A binder at this site has to cover hydrophobic side chains while accommodating the glutamates and lysines around them, and charged groups are costly to take out of water unless they find a partner. The target is an archaeal DUF835 domain-containing protein, and the binder is a nanobody. All structures and binding outcomes here are predicted by computation; none is measured in a laboratory.

Target sequence: MSSLLIITPVEKLQKKINKIVSSMQNCTGIYVSLNKTQKSIEETLKKNKIKTEKIFFIDCVTSEKQKEEVLHISPRDLEKLSYAISSFIKEIKGEKFLIIDALSTLLIYNDENKVAAFVKEIADYASENNARVIAFSPSTKGEELLNKIFNFFDKVEKEEDEIKTRKKQDLIY

Starting nanobody: QLQLVESGGGLVQAGGSMRLSCAASRNVRFYIMGWHRQAPGKQRELVAKIIIGVPDYADSVKGRFTISRDNTKNTVYLQMNSLKVEDTAVYYCAAARLSRGFDYWGQGTQVTVSS

Predicted structure:
């Protein structure tokens, strides 16, 4: 089972999320929305022709006018968030995926060690329960956190490194 | 079409307990299941919901009510403890598909809490 940490510039984040979610539309998904409301993410996915019927959203952004049919969890409440994610992973049968969009947002509300422990707990539980985890982080924030957590993931992809390498070769012309 | 049938309502003294059941006509594993209530002259309000195995509660019932589900029986439960007169209402079981609102409703069951 693979777990993936994607570190990418902020302006490329949604495009990368769309591509990954689109590749897994046949699986049941859990989407932890930390940067945008569930409504905004759902509209963006639908605009890009990505079906959301199999996606359970956990909205960590909306504090007012919450939808009754959406699970809303404060980004300060990592215990409840961990419980919700673990419950979804346990109860969903078959192939499933977890999107965390984005890890660095949790640092606004929680200390770095608490977030790292949360990530380890989720990654370990997902590995034990046949869930693919894809966690996103913008490249400009949370470097200390990223250094603590990269070992919890099977793969780490960093978009800036690929772009920098290509620009360097282009300059040789 | 999904059909929902509530049972278990009735008369109970304040401080008492009651358990409501909601039988679904088909598998509701991936539905968001909720209990709403409507007191006389009031708007219908959500009191509890369960998304997969994750419950969530209105502040007015938190700590007193427990929502649960048994997917093998296609049944959702609301355990109501420490009941108050203000809990008197018609209680409705409701279901929502992912990315949709609550579109499926039961007929309701009356809960009356006497002092």
């Amino acid at each position: 089972m693979s777990s993936l940490l994607i570190i990418t510039p902020v302006e490329k984040l949604q495009k990368k999320i769309n591509k990954i979610v689109s590749s897994m539309q046949n699986c049941t998904g859990i989407y932890v929305s930390l940067n945008k409301t569930q409504k905004s993410i759902e509209e963006t996915l639908k605009k890009n022709k990505i079906k959301t019927e199999k996606i359970f959203f956990i909205d960590c952004v909306t504090s007012e006018k919450q939808k009754e049919e959406v699970l809303h969890i404060s980004p300060r409440d990592l215990e409840k968030l961990s419980y919700a994610i673990s419950s979804f992973i346990k109860e969903i049968k078959g192939e499933k995926f977890l999107i965390i969009d984005a890890l660095s947002t949790l640092l606004i509300y929680n200390d770095e060690n608490k977030v790292a422990a949360f990530v380890k707990e989720i990654a370990d539980y997902a590995s034990e329960n046949n869930a693919r985890v894809i966690a996103f982080s913008p490249s400009t924030k949370g470097e200390e956190l990223l250094n603590k957590i990269f070992n919890f993931f099977d793969k780490v992809e960093k978009e800036e490194d690929e772009i920098k390498t290509r620009k360097k070769q282009d300059l040789i012309y | 079409q999904l059909q929902l049938v509530e049972s278990g309502g009735g008369l109970v003294q304040a401080g008492g307990s009651m358990r409501l059941s909601c039988a679904a006509s088909r598998n509701v594993r991936f539905y968001i299941m909720g209990w709403h209530r409507q007191a006389p002259g009031k708007q219908r309000e959500l009191v509890a919901k369960i998304i997969i195995g994750v419950p969530d509660y209105a502040d007015s019932v938190k700590g007193r009510f427990t929502i649960s589900r048994d997917n093998t029986k296609n049944t959702v439960y609301l355990q109501m403890n420490s009941l108050k007169v203000e809990d008197t209402a018609v209680y409705y079981c409701a279901a929502a598909r992912l990315s949709r609102g609550f579109d499926y409703w039961g007929q309701g069951t009356q809960v009356t809490v006497s002092s």

Numbering runs sequentially along each chain, without an antibody scheme. The starting nanobody is the first running best.

## Design 1: position 32

The swap is isoleucine 32 to histidine, in CDR1, where the isoleucine rests against target Glu69. The design comes out far behind in the prediction. The model cannot place it reliably, which may mean that a polar ring fits poorly where a branched hydrocarbon sat.

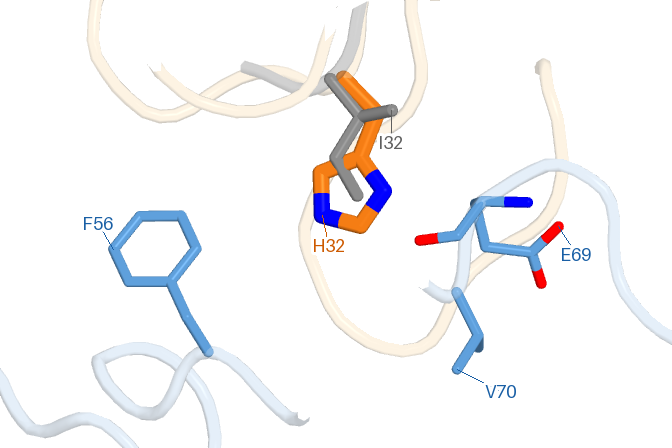
Isoleucine 32 to histidine, with the old side chain gray, the new one orange, and target Phe56, Glu69 and Val70 blue. In every panel, a dashed line is a polar contact in that particular model; the description keeps to bonds found in a majority of the models.

## Design 2: position 54

Valine 54 to tryptophan enlarges a CDR2 residue that touches target Leu71, Ala84 and Phe88. By the model, binding is far less likely. No dependable complex emerges; the indole is probably too large for this hydrophobic patch.

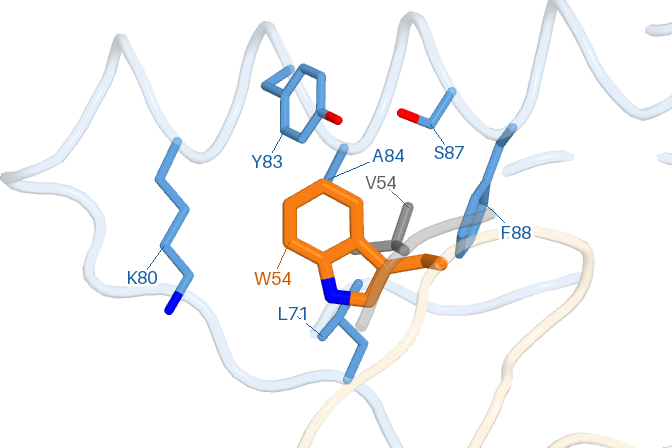
Valine 54 to tryptophan, with target Leu71, Tyr83, Ala84 and Phe88.

## Design 3: position 32

Isoleucine 32 to lysine puts a positive charge where the binder meets target Glu69. This falls far behind the running best in the prediction, and its placement is uncertain. A nearby opposite charge apparently does not repay the loss of isoleucine's packing.

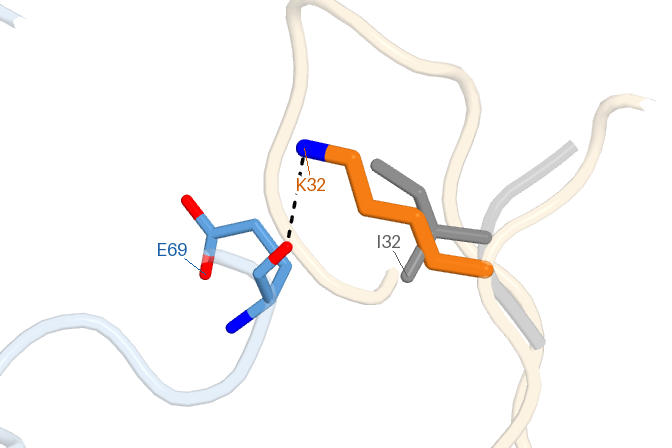
Isoleucine 32 to lysine, beside target Glu69.

## Design 4: position 49

The swap is lysine 49 to isoleucine, in CDR2. The lysine lies against target Glu68 and hydrogen-bonds to the backbone of that residue and of Val70. The design comes out behind in the prediction, with no settled binding geometry. Isoleucine's side chain cannot donate hydrogen bonds, which likely explains the loss.

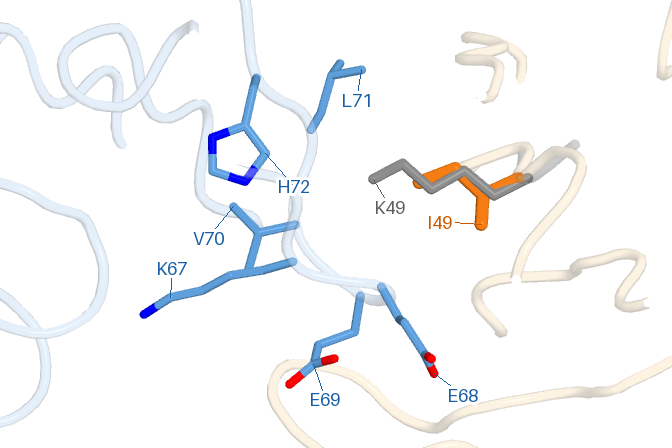
Lysine 49 to isoleucine, along the target loop from Lys67 to His72.

## Design 5: position 55

Proline 55 to threonine changes a CDR2 residue that only grazes target Tyr83. The design comes out ahead in the prediction and becomes the running best.

The backbone of Thr55 hydrogen-bonds to target Lys80. Binder Arg29 gains a salt bridge to target Glu91, while binder Phe30 and Ile32 reach target Glu91 and Val70, respectively. In exchange, binder Ile51 and Ile52 leave target Phe56, and binder Lys49 stops packing against target Glu68. Removing proline's ring may let the loop settle differently.

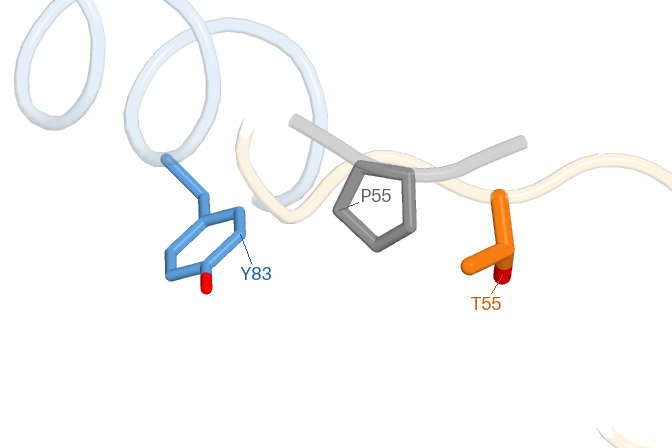
Proline 55 to threonine, near target Tyr83.

## Design 6: position 49

Lysine 49 to tyrosine replaces the amine that now bonds to the backbone of target Lys67, Glu68 and Val70. The model finds this design far less likely to bind and gives it no trustworthy position. Like isoleucine, tyrosine probably cannot reproduce lysine's hold on several backbone carbonyls.

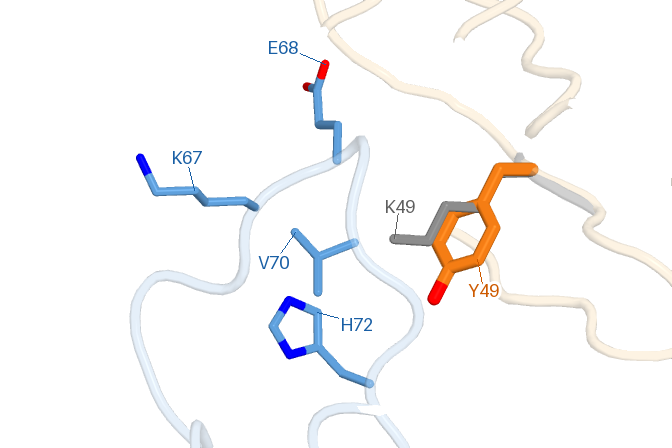
Lysine 49 to tyrosine, laid onto the earlier design's pose, with target Lys67, Glu68, Val70 and His72.

## Design 7: positions 30 and 97

Phenylalanine 30 to serine, in CDR1, comes with arginine 97 to leucine, in CDR3. The phenylalanine contacts target Phe56, Glu91 and Ile92, whereas the arginine has no stable partner on the target. The pair lands far behind in the prediction, without a reliable complex. Losing the aromatic ring is a plausible cause, but this design cannot separate the swaps.

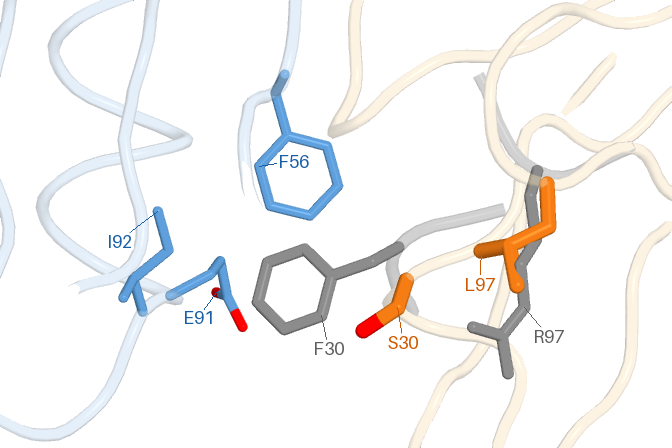
Phenylalanine 30 to serine and arginine 97 to leucine, laid onto the earlier design's pose, with target Phe56, Glu91 and Ile92.

## Design 8: positions 32 and 102

Isoleucine 32 to aspartate is paired with phenylalanine 102 to isoleucine, in CDR3. The old Ile32 touches target Glu69 and Val70, and Phe102 touches target Glu68 and Glu69. Binding becomes far less likely, by the model, and no clear arrangement is found. The acidic loop may repel aspartate, though the missing ring could also matter.

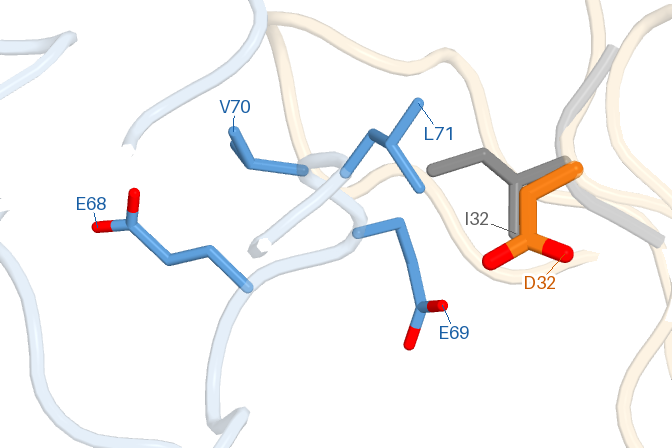
Isoleucine 32 to aspartate, with target Glu68, Glu69, Val70 and Leu71.

## Design 9: positions 101 and 102

The swaps are glycine 101 to tyrosine and phenylalanine 102 to tyrosine, both in CDR3. The glycine brushes target Glu69, and the phenylalanine lies against target Glu68 and Glu69. The prediction puts this design far behind. The nanobody sits differently, and neither tyrosine keeps a steady contact with the target. Added bulk or lost glycine flexibility may be responsible.

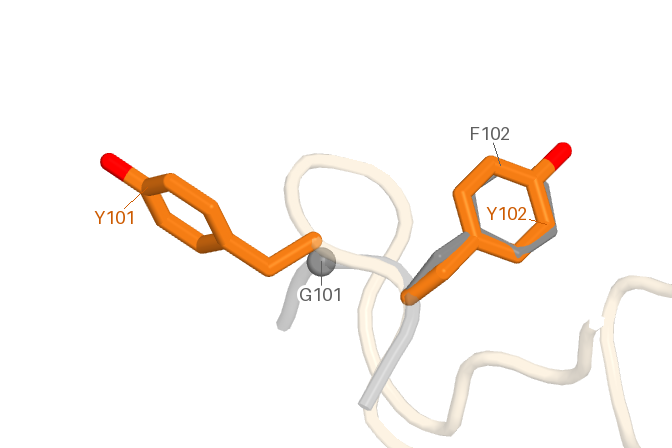
Glycine 101 to tyrosine and phenylalanine 102 to tyrosine, with the old binder laid onto the new pose and no target residue close enough to draw.

## Design 10: position 52

Isoleucine 52 to asparagine alters a CDR2 side chain resting on Ser87, Phe88 and Glu91 of a target helix. The design is far less likely to bind, by the model, and cannot be placed with confidence. Asparagine is similar in size, so its polarity is the likelier problem beside an aromatic ring.

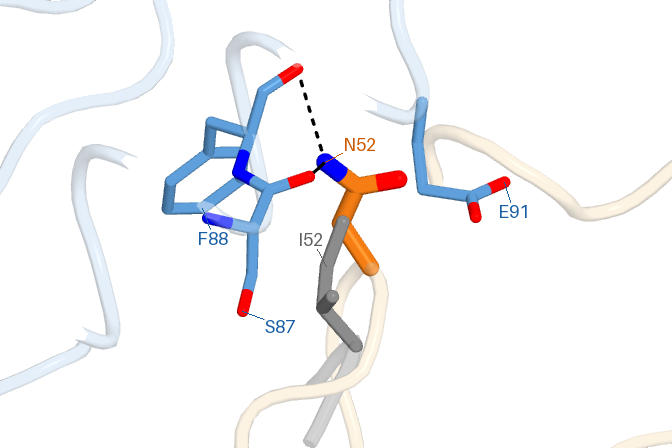
Isoleucine 52 to asparagine, with target Ser87, Phe88 and Glu91.

## Design 11: position 32

Isoleucine 32 to asparagine brings a neutral amide to the contact with target Glu69 and Val70. It comes out far behind in the prediction, with its geometry unresolved. Taken with histidine and lysine, this suggests that the position needs nonpolar packing.

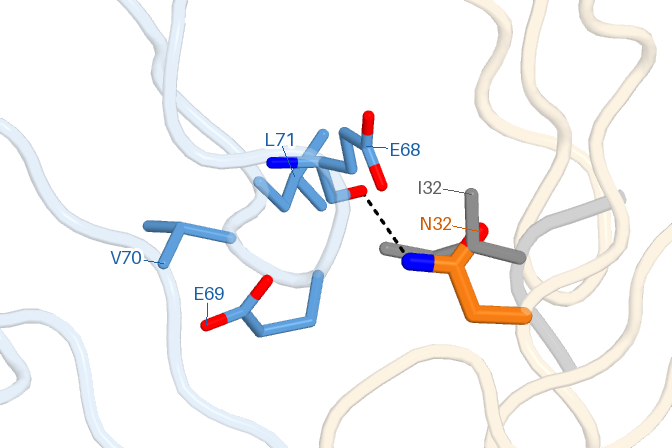
Isoleucine 32 to asparagine, beside the target stretch from Glu68 to Leu71.

## Design 12: positions 32 and 100

Isoleucine 32 to lysine is now joined by arginine 100 to histidine, in CDR3. The isoleucine contacts target Glu69 and Val70, and the arginine scarcely reaches Glu69. The model rates binding as far less likely.

The nanobody shifts. Its Lys32 touches target Glu69 without a salt bridge and misses Val70, while its Ile52 trades target Ser87 for Phe56. This fits a nonpolar preference at position 32, although the histidine's share is unknown.

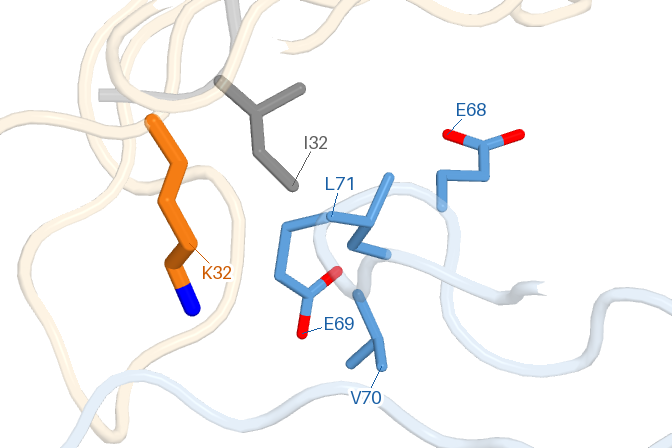
Isoleucine 32 to lysine, with target Glu68, Glu69, Val70 and Leu71.

## Design 13: positions 53 and 98

Glycine 53 to alanine, in CDR2, accompanies leucine 98 to lysine, in CDR3. The glycine grazes target Tyr83, and the leucine leans on target Phe56. Together they come out ahead in the prediction, and both join the running best.

Ala53 lightly touches target Tyr83 and Ser87, Lys98 lies against target Glu42, and binder Ser99 reaches target Lys39. Binder Arg29 is no longer close to the like charge of target Lys93, though binder Phe30 and Val54 lose contact with target Glu91 and Tyr83, respectively. Better charge matching may contribute, but neither swap can be credited alone.

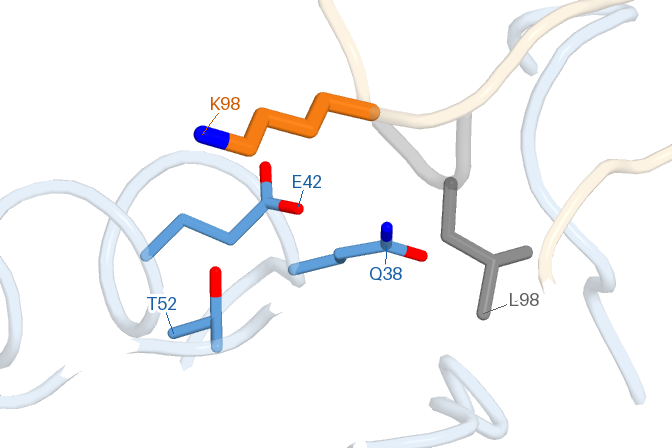
Leucine 98 to lysine, with the old binder laid onto the new pose, near target Gln38, Glu42 and Thr52.

## Design 14: position 97

Arginine 97 to glutamate reverses the charge of a CDR3 residue that now just skims target Glu53. By the model, this design is more likely to bind, so it becomes the running best.

Glu97 makes no lasting contact with the target, so its own contacts do not explain the gain. Elsewhere, binder Phe30 regains target Glu91, binder Ala53 settles against target Tyr83, and the backbone bond from binder Thr55 to target Lys80 reappears. Binder Ser99 leaves target Lys39. The effect may be indirect.

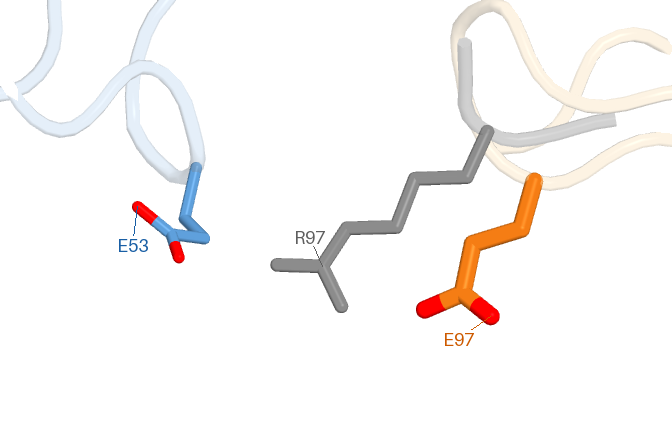
Arginine 97 to glutamate, near target Glu53.

## Design 15: position 30

Phenylalanine 30 to valine shrinks the side chain that spans target Phe56, Glu91 and Ile92. The design falls far behind in the prediction.

Val30 reaches only target Phe56, and binder Thr55 and Asp56 lose their hydrogen bond and salt bridge to target Lys80. New packing appears between binder Val54 and target Tyr83, and between binder Lys98 and target Lys54 and Ile55. Hydrophobicity alone seems insufficient here without the ring's reach.

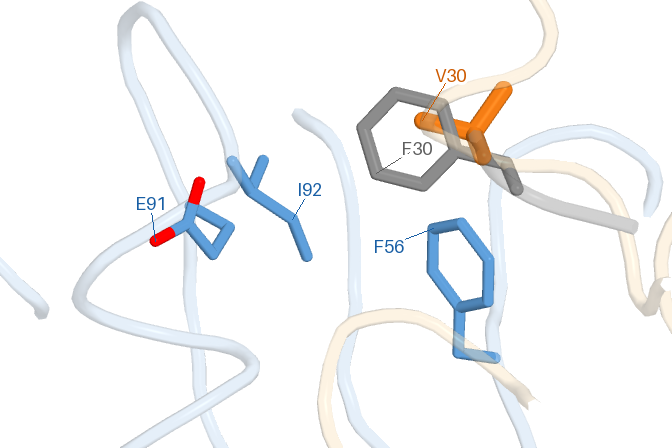
Phenylalanine 30 to valine, with target Phe56, Glu91 and Ile92.

## What the predictions favor

Design 14 is the best overall, far ahead of the start in the prediction. It carries glycine 53 to alanine, proline 55 to threonine, arginine 97 to glutamate and leucine 98 to lysine.

Final nanobody: QLQLVESGGGLVQAGGSMRLSCAASRNVRFYIMGWHRQAPGKQRELVAKIIIAVTDYADSVKGRFTISRDNTKNTVYLQMNSLKVEDTAVYYCAAAEKSRGFDYWGQGTQVTVSS

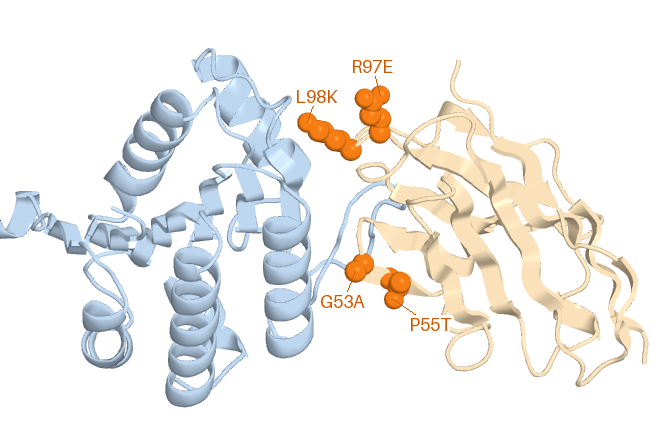
The final complex, with the target pale blue, the binder pale orange, and side chains that differ from the start as orange spheres.

The predictions favor a closely fitted hydrophobic center on the binder. That means a large ring at position 30 against target Phe56, Glu91 and Ile92, and branched nonpolar side chains at 51, 52 and 54 over target Leu71, Ala84 and Phe88. Position 32 also does best with isoleucine, despite facing a glutamate.

Around that center, the modelled interface uses specific polar partners. Binder Lys49 bonds to the target's loop backbone, and binder Arg29 and Asp56 form salt bridges with target Glu91 and Lys80. Binder His36, Leu46 and Phe102 gather around target Glu68, while binder Ser99 bonds to target Gln38 and Glu42.

The predicted gains come mostly at lightly engaged binder positions: threonine at 55, glutamate at 97, and alanine at 53 together with lysine at 98. The predictions argue against polar or charged residues at 32, an amide at 52, a small side chain at 30, a bulky one at 54, paired tyrosines at 101 and 102, and giving up the amine at 49.